# Reshaping a Minibinder Against a Rhizobium Phosphohydrolase

The binder covers a mostly helical surface on a metal-dependent phosphohydrolase from an unclassified Rhizobium. Valine, methionine and phenylalanine side chains form a hydrophobic patch there, bordered by acidic and basic residues. All structures and binding outcomes here are computed, and none has been measured experimentally.

Target sequence: MSDHSEISAAEASELELARTIALQAHLGQSDKAGHPYIEHCERVASRVQDTKEKTVAFLHDLLEKCHGWDIDRLRQLGFSNDVVDAVDALTRRRGEADDQFVIRAIANKLACPVKVADLEDNLRQANASGSDAGKYKRGLEVAAMVHADPDFRRLT

Starting binder sequence: SDEEEKEELRKMFLKLFELLDEDPDAAAAQFKKIFKFIRKFAKRAKSKKSKKTIKKYRKFLKNLAKLFLEENPEYAEELEEELEEAEEEEQ

Predicted complex (target, then binder):
């Protein structure tokens, strides 16, 4: 049985590494409202509770939006398997419908609260900028359905 | 069986998700097919568990259709009867 203090220290180090990577990798990128992309990552991280959830939140768009990043690189840097699997679950697959992506992300225990937080932040950004909020509203409806009937996720 | 009906319903939602951003005409038709399937399943279902599941799917479909119509108001007349029936069934 691992020492709980050692696990907590490792998780804190993992979070600091994720924050540093996200800051550098998203440098020069903007969100839909024109703000630095790292601020979106920070808002998503602030909406989740666990240290590992915050780590995933900082990394959640890394593979999709940043050149030179993949699953193997995250493993080489020492991120835990559950963090890497959650980031993978939050990375859109080619040809995947928006709603199927939500279902897959919600099915991963660590990715689930991060995906909900991401949808909520994007909805608020869309409302504030007057842009189309429809896919975020639909994504939240899908997430609510998966919570109400876990068998629903067997669609995939 | 109720399990076969549930599996078919889930497949119909999968098809709807594929259509929602790609083909609004087909998506509207698919909404109608799912509303009709839910009504038939509701008449056939015997267990209390299946009836509760049907209520969840009906509410979910209604909410999705309303969101679809926000972006695609030209389909409102086509889906109006289905939405009215779903609202009455929730009452």
């Amino acid at each position: 049985m691992s020492d709980h203090s050692e696990i907590s220290a490792a998780e804190a180090s993992e979070l600091e590494l994720a924050r540093t990577i996200a800051l550098q990798a998203h440098l020069g990128q903007s969100d839909k409202a024109g703000h630095p992309y790292i601020e979106h990552c920070e808002r998503v991280a602030s909406r989740v509770q666990d240290t590992k959830e915050k780590t995933v939140a900082f990394l959640h768009d890394l593979l999709e939006k940043c050149h030179g990043w993949d699953i193997d690189r995250l493993r080489q840097l020492g991120f835990s398997n559950d963090v890497v699997d959650a980031v993978d679950a939050l990375t859109r697959r080619r040809g995947e419908a928006d709603d199927q992506f939500v279902i897959r992300a919600i099915a991963n225990k660590l990715a689930c609260p991060v995906k909900v937080a991401d949808l909520e932040d994007n909805l608020r950004q869309a409302n504030a900028s007057g842009s189309d909020a429809g896919k975020y509203k639909r994504g939240l409806e899908v997430a609510a359905m998966v919570h109400a009937d876990p068998d629903f996720r067997r669609l995939t | 069986s109720d399990e076969e009906e549930k599996e078919e319903l889930r497949k119909m939602f999968l098809k709807l998700f594929e259509l929602l951003d790609e083909d609004p005409d087909a998506a509207a038709a698919q909404f109608k097919k799912i509303f009709k399937f839910i009504r038939k399943f509701a008449k056939r279902a015997k267990s209390k568990k299946s009836k509760k599941t049907i209520k969840k799917y009906r509410k979910f479909l209604k909410n999705l259709a309303k969101l679809f119509l926000e972006e695609n108001p030209e389909y409102a007349e086509e889906l109006e009867e289905e939405l009215e029936e779903a609202e009455e069934e929730e009452q």

The minibinder has 91 residues, so every higher residue number below belongs to the target. From binder helix 1, Phe13 and Phe17 rest against target Phe152, while Asp21 forms a salt bridge with Arg138. From helix 3, Tyr57 and Phe60 cover target Met145, Asn63 hydrogen-bonds to Glu141, and Glu70 pairs with Lys137. This design is the first running best.

## 1. p.Arg10Met/p.Phe17Tyr

With p.Arg10Met/p.Phe17Tyr applied, predicted binding is greatly reduced. Originally, Arg10 lies against target Asp151 and Leu155, and Phe17 against Asp99, Ile103 and Phe152. The candidate cannot be placed reliably on the target, so its contacts are unknown. Removing a positive charge beside an aspartate and burying a hydroxyl could both be costly.

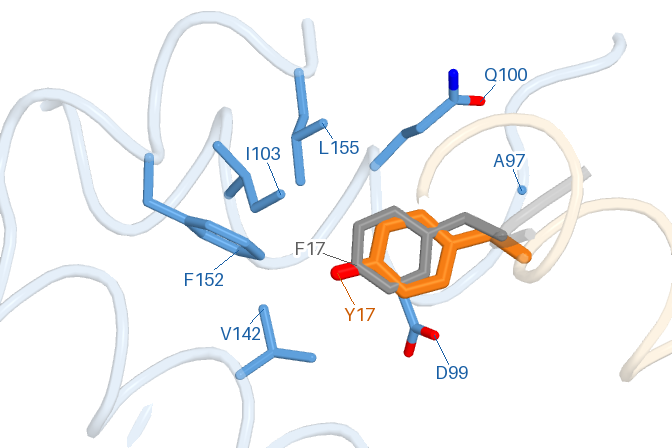
Close-up of p.Phe17Tyr, with the old side chain gray, the new one orange, and target residues including Asp99, Ile103 and Phe152 blue. Here and below, any dashes link polar atoms that lie close in one sampled model; the text counts only contacts that most of the models share.

## 2. p.Leu20Met/p.Phe60Met

Given p.Leu20Met/p.Phe60Met, the candidate is expected to fall short of the running best. Met20 touches target Arg138 just as leucine does. Met60 keeps Met145 and gains Ala144, but loses the ring's contacts with Glu141, Val142 and Phe152, while binder Phe17 leaves Ile103 and Phe152. Thinner hydrophobic packing may outweigh Arg10's new salt bridges to Asp149 and Asp151.

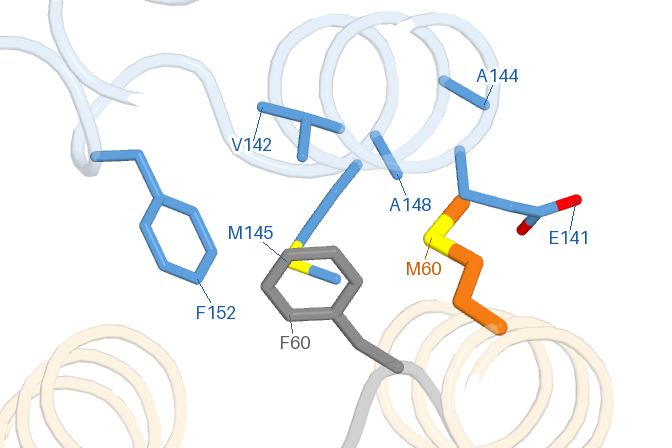
The p.Phe60Met swap beside target Val142, Ala144, Met145 and Phe152.

## 3. p.Phe17Leu/p.Asp21Phe

For binding to the target, p.Phe17Leu/p.Asp21Phe is predicted to be highly detrimental. No dependable complex emerges. The pair shrinks the side chain facing target Ile103 and Phe152 and removes the carboxylate that pairs with Arg138. Either change could contribute.

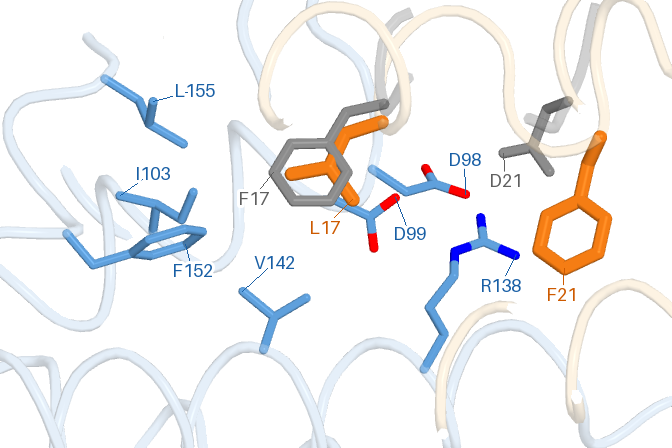
The p.Phe17Leu/p.Asp21Phe swaps overlaid on the earlier pose, near target Asp99, Arg138 and Phe152.

## 4. p.Phe17Tyr

With p.Phe17Tyr applied alone, modeled binding drops sharply. The binder's placement is again uncertain, so this swap can do the damage without any change at Arg10. Tyrosine adds only a hydroxyl, which may crowd target Ile103 and Phe152 or shed water without finding a hydrogen-bond partner in this setting.

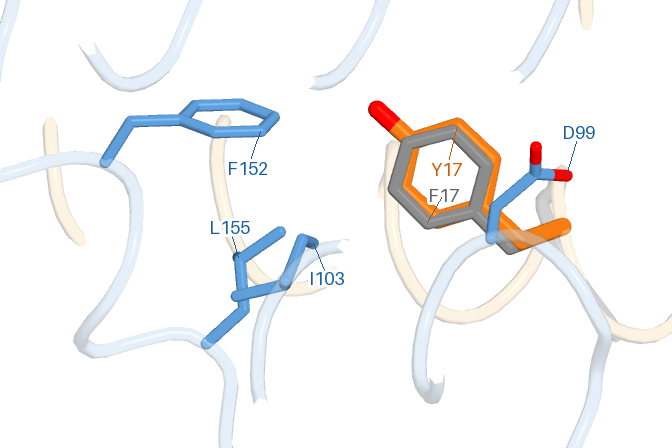
The p.Phe17Tyr swap overlaid on the earlier pose, with target Asp99, Ile103, Phe152 and Leu155.

## 5. p.Phe17Tyr/p.Phe60Ser

Given p.Phe17Tyr/p.Phe60Ser, the candidate is expected to roughly equal the running best. Tyr17 keeps phenylalanine's partners and adds target Val142. Ser60 gives up the hydrophobic patch but hydrogen-bonds to Glu141, and Arg10 bridges to Asp149 and Asp151.

Only Ser60 distinguishes this from candidate 4, so it offsets the tyrosine's penalty, perhaps by freeing room near Val142. A side chain's value depends on its neighbors. The starting design remains the running best.

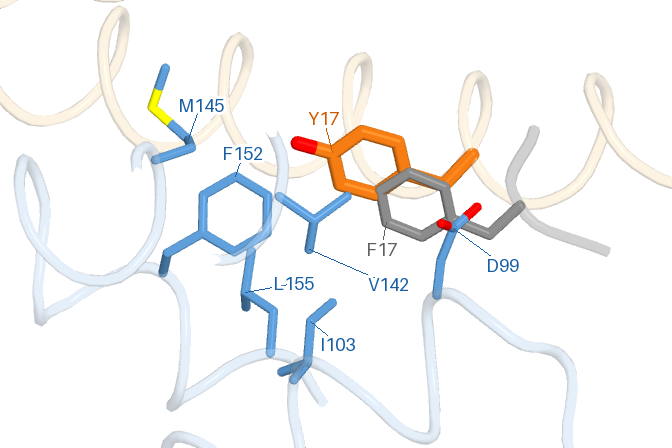
The p.Phe17Tyr swap among target Asp99, Ile103, Val142 and Phe152.

## 6. p.Thr53His/p.Glu71Thr

For predicted binding, p.Thr53His/p.Glu71Thr is strongly unfavorable. Thr53 only grazes target Asp149, and Glu71 sits near the similarly charged Asp132. Removing that repulsion might seem helpful, yet the candidate finds no convincing position. The old contacts do not explain the loss.

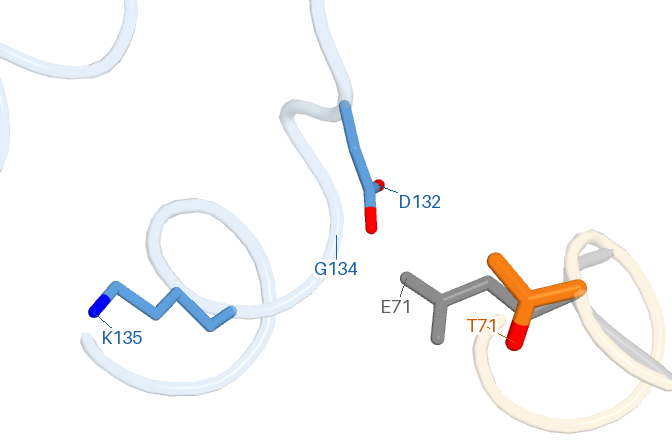
The p.Glu71Thr swap overlaid on the earlier pose, near target Asp132, Gly134 and Lys135.

## 7. p.Thr53Leu/p.Leu67Ile

With p.Thr53Leu/p.Leu67Ile applied, binding is predicted to be enhanced. The longer Leu53 settles against target Asp149, which threonine scarcely reaches. Ile67 keeps Lys137 and trades Arg138 for Gly134, where the absence of a side chain may suit isoleucine's branching near the backbone.

Elsewhere, Arg10 gains salt bridges to Asp149 and Asp151, and Glu7 meets Leu155. Phe17 loses Ile103, Phe60 loses Val142, and Lys56 loses its hydrogen bond to the Ala148 backbone. Neither swap can be credited alone, and both enter the running best.

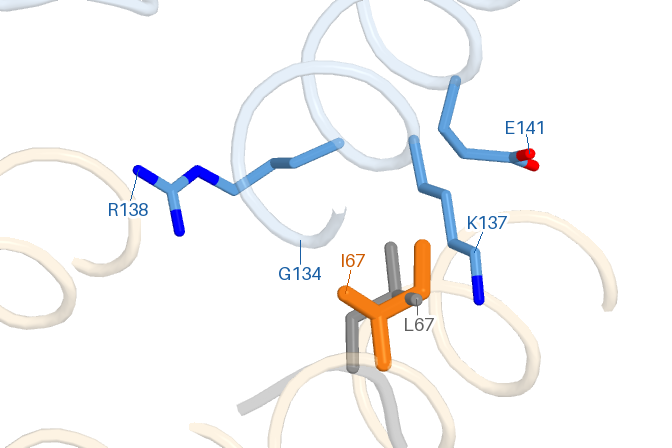
The p.Leu67Ile swap beside target Gly134, Lys137, Arg138 and Glu141.

## 8. p.Phe17Arg/p.Glu70Gln

Given p.Phe17Arg/p.Glu70Gln, expected binding falls far below that of the running best. There, Phe17 contacts target Asp99, Val142, Met145 and Phe152. Arginine brings a charge to this largely nonpolar site, while glutamine removes Glu70's salt bridge with Lys137. Both are plausible costs, though no trustworthy complex is available to show them.

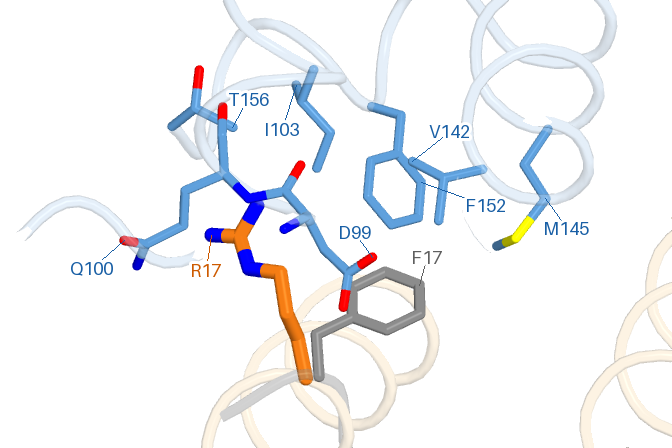
The p.Phe17Arg swap overlaid on the earlier pose, among target Asp99, Val142, Met145 and Phe152.

## 9. p.Phe17Lys/p.Asp21Ile

For binding, p.Phe17Lys/p.Asp21Ile is computed to be severely detrimental. The binder's position is unresolved. Lysine might pair with target Asp99, but probably pays heavily for entering hydrophobic surroundings. Ile21 removes a negative charge near Asp98 and Asp99, yet also sacrifices the salt bridge to Arg138.

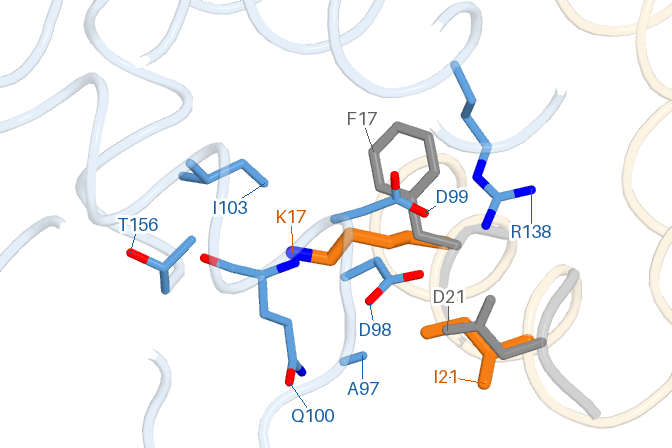
The p.Phe17Lys/p.Asp21Ile swaps overlaid on the earlier pose, near target Asp98, Asp99, Ile103 and Arg138.

## 10. p.Phe60Lys

With p.Phe60Lys applied, predicted binding is much weaker. Phe60 covers target Glu141, Ala144, Met145 and Ala148, whereas the lysine candidate has no reliable placement. Since serine is tolerated in candidate 5, losing the ring may not be the whole problem. A long, charged side chain probably suits this mostly nonpolar spot poorly, despite nearby Glu141.

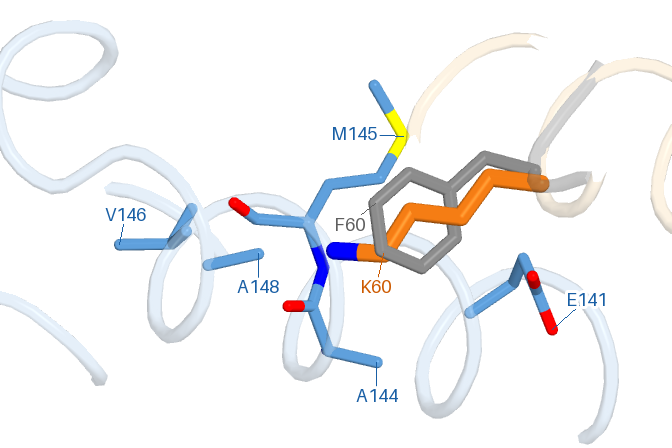
The p.Phe60Lys swap overlaid on the earlier pose, against target Glu141, Ala144, Met145 and Ala148.

## 11. p.Arg10Val/p.Tyr57Leu

Given p.Arg10Val/p.Tyr57Leu, the candidate is expected to trail the running best by a wide margin. Arg10 forms salt bridges with target Asp149 and Asp151, while Tyr57 hydrogen-bonds to Asp149 and leans on Met145 and Phe152. Neither replacement can supply those polar interactions, which may be why no well-defined complex results.

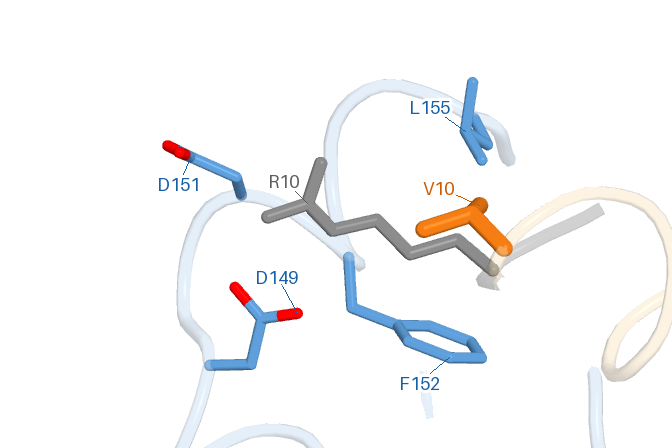
The p.Arg10Val swap overlaid on the earlier pose, with target Asp149, Asp151, Phe152 and Leu155.

## 12. p.Leu14Lys/p.Ile67Trp

For modeled binding, p.Leu14Lys/p.Ile67Trp is very harmful. Lys14 retains target Leu155 but loses Phe152, and Trp67 leaves Gly134 and Lys137 for Arg138. Other contacts shift too: Phe13 loses Met145, Phe17 trades Val142 for Ile103, and Phe60 gains Val142 and Phe152. Charge at one end and bulk at the other may push the binder into a poorer fit.

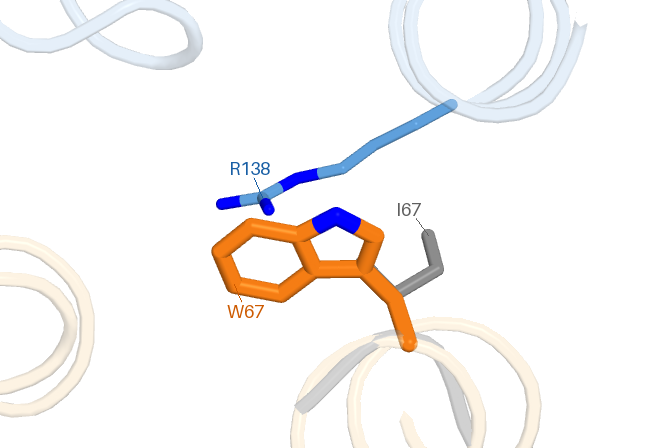
The p.Ile67Trp swap beside target Arg138, with the old binder overlaid on the new pose.

## 13. p.Phe17Leu

With p.Phe17Leu applied, predicted binding improves. Leu17 keeps target Asp99, Val142 and Phe152 while releasing Met145. Binder Asp21 no longer lies near the like-charged Asp98, although Tyr57 loses Met145 and Phe152.

A smaller hydrophobic side chain may fit more comfortably even as contacts disappear. This casts suspicion on p.Asp21Phe in candidate 3, though the backgrounds differ. Leu17 joins the running best.

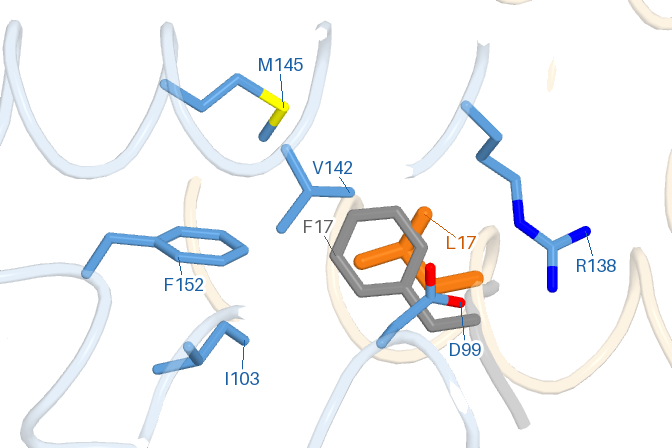
The p.Phe17Leu swap among target Asp99, Val142, Met145 and Phe152.

## 14. p.Tyr57Met/p.Glu71Met

Given p.Tyr57Met/p.Glu71Met, the candidate is expected to bind far less well than the running best. Its location on the target is uncertain. Met57 cannot reproduce tyrosine's hydrogen bond to Asp149, a possible cause. As in candidate 6, however, the decline also accompanies removal of Glu71, despite its apparently unfavorable neighbor Asp132.

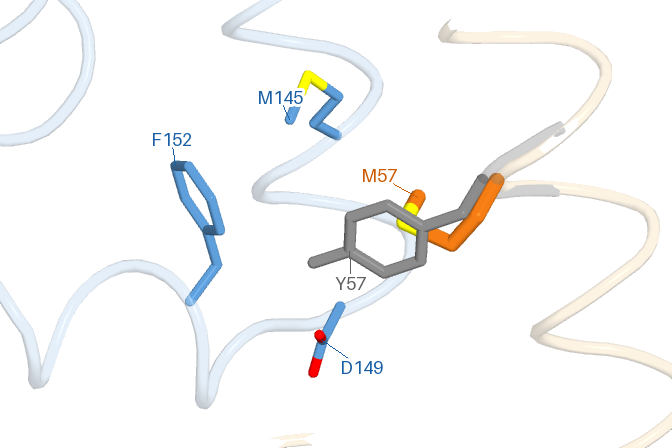
The p.Tyr57Met swap overlaid on the earlier pose, near target Met145, Asp149 and Phe152.

## 15. p.Leu17Ile

For binding to the target, p.Leu17Ile is predicted to be detrimental. Ile17 still touches target Asp99 and Phe152 but misses Val142, and a new salt bridge from Glu71 to Arg138 does not compensate. The two side chains are isomers, so shape probably matters: leucine branches farther from the backbone and may reach Val142 more easily. Leu17 stays.

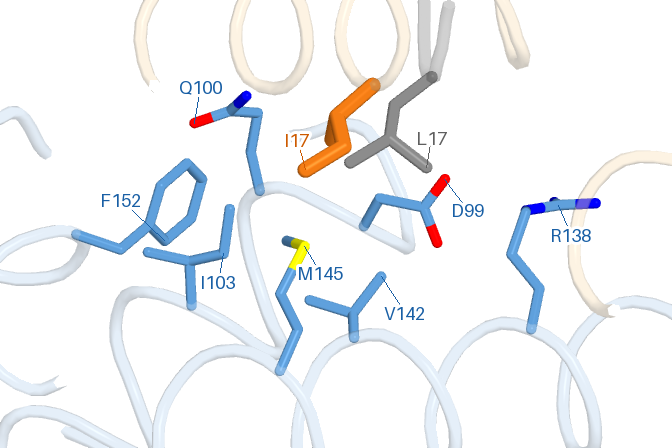
The p.Leu17Ile swap facing target Asp99, Val142 and Phe152.

## 16. p.Lys56Ala/p.Glu82Asp

With p.Lys56Ala/p.Glu82Asp applied, computed binding is enhanced. Position 56 only brushes target Ala148 before and after, and position 82, on helix 4, has no persistent target contact. Elsewhere, Tyr57 regains Met145 and Ile67 reaches Arg138, while Phe60 loses Glu141. Alanine may stabilize helix 3, but direct contacts do not explain the gain or separate the swaps. Both are carried forward.

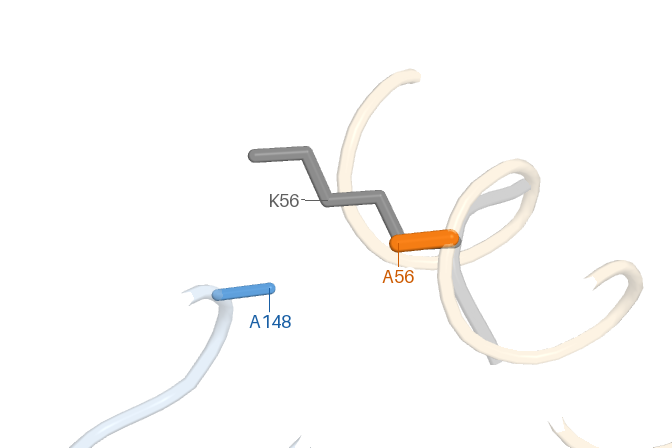
The p.Lys56Ala swap beside target Ala148.

## The overall best design

Candidate 16 is the overall best, carrying p.Phe17Leu/p.Thr53Leu/p.Lys56Ala/p.Leu67Ile/p.Glu82Asp. It is predicted to bind far better than the starting design, and its interface is modeled with confidence.

Final binder sequence: SDEEEKEELRKMFLKLLELLDEDPDAAAAQFKKIFKFIRKFAKRAKSKKSKKLIKAYRKFLKNLAKIFLEENPEYAEELEEDLEEAEEEEQ

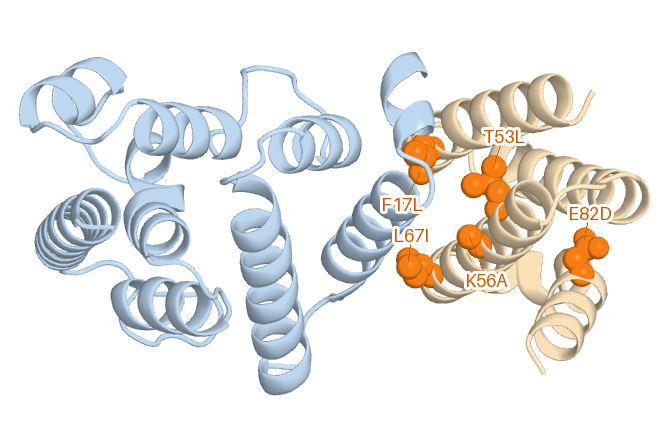
The whole final complex, with the target pale blue, the binder pale orange, and side chains that differ from the start as orange spheres.

## What this target wants from a binder

The predictions favor a hydrophobic center, with binder Phe13, Leu14 and Leu17 around target Phe152, and Tyr57 and Phe60 over Met145. At position 17, leucine is preferred to both phenylalanine and isoleucine. Leu53 and Ile67 are favored together as medium-sized nonpolar side chains at the edges, while Ala56 and Asp82 help as a pair for unclear reasons.

Around that center, the favored designs offer complementary polar groups: Arg10 for target Asp149 and Asp151, Tyr57's hydroxyl for Asp149, Asp21 for Arg138, Asn63 for Glu141, and Glu70 for Lys137. The final model also pairs Glu7 with Arg154. None of these binder residues is swapped alone, so their individual worth is inferred.

The predictions argue against positive charge at position 60 and, from paired swaps, at 14 and 17. They also disfavor tyrosine at 17 while Phe60 remains, and combinations that put tryptophan at 67, remove Glu71, or strip away the polar partners of the target's charged rim.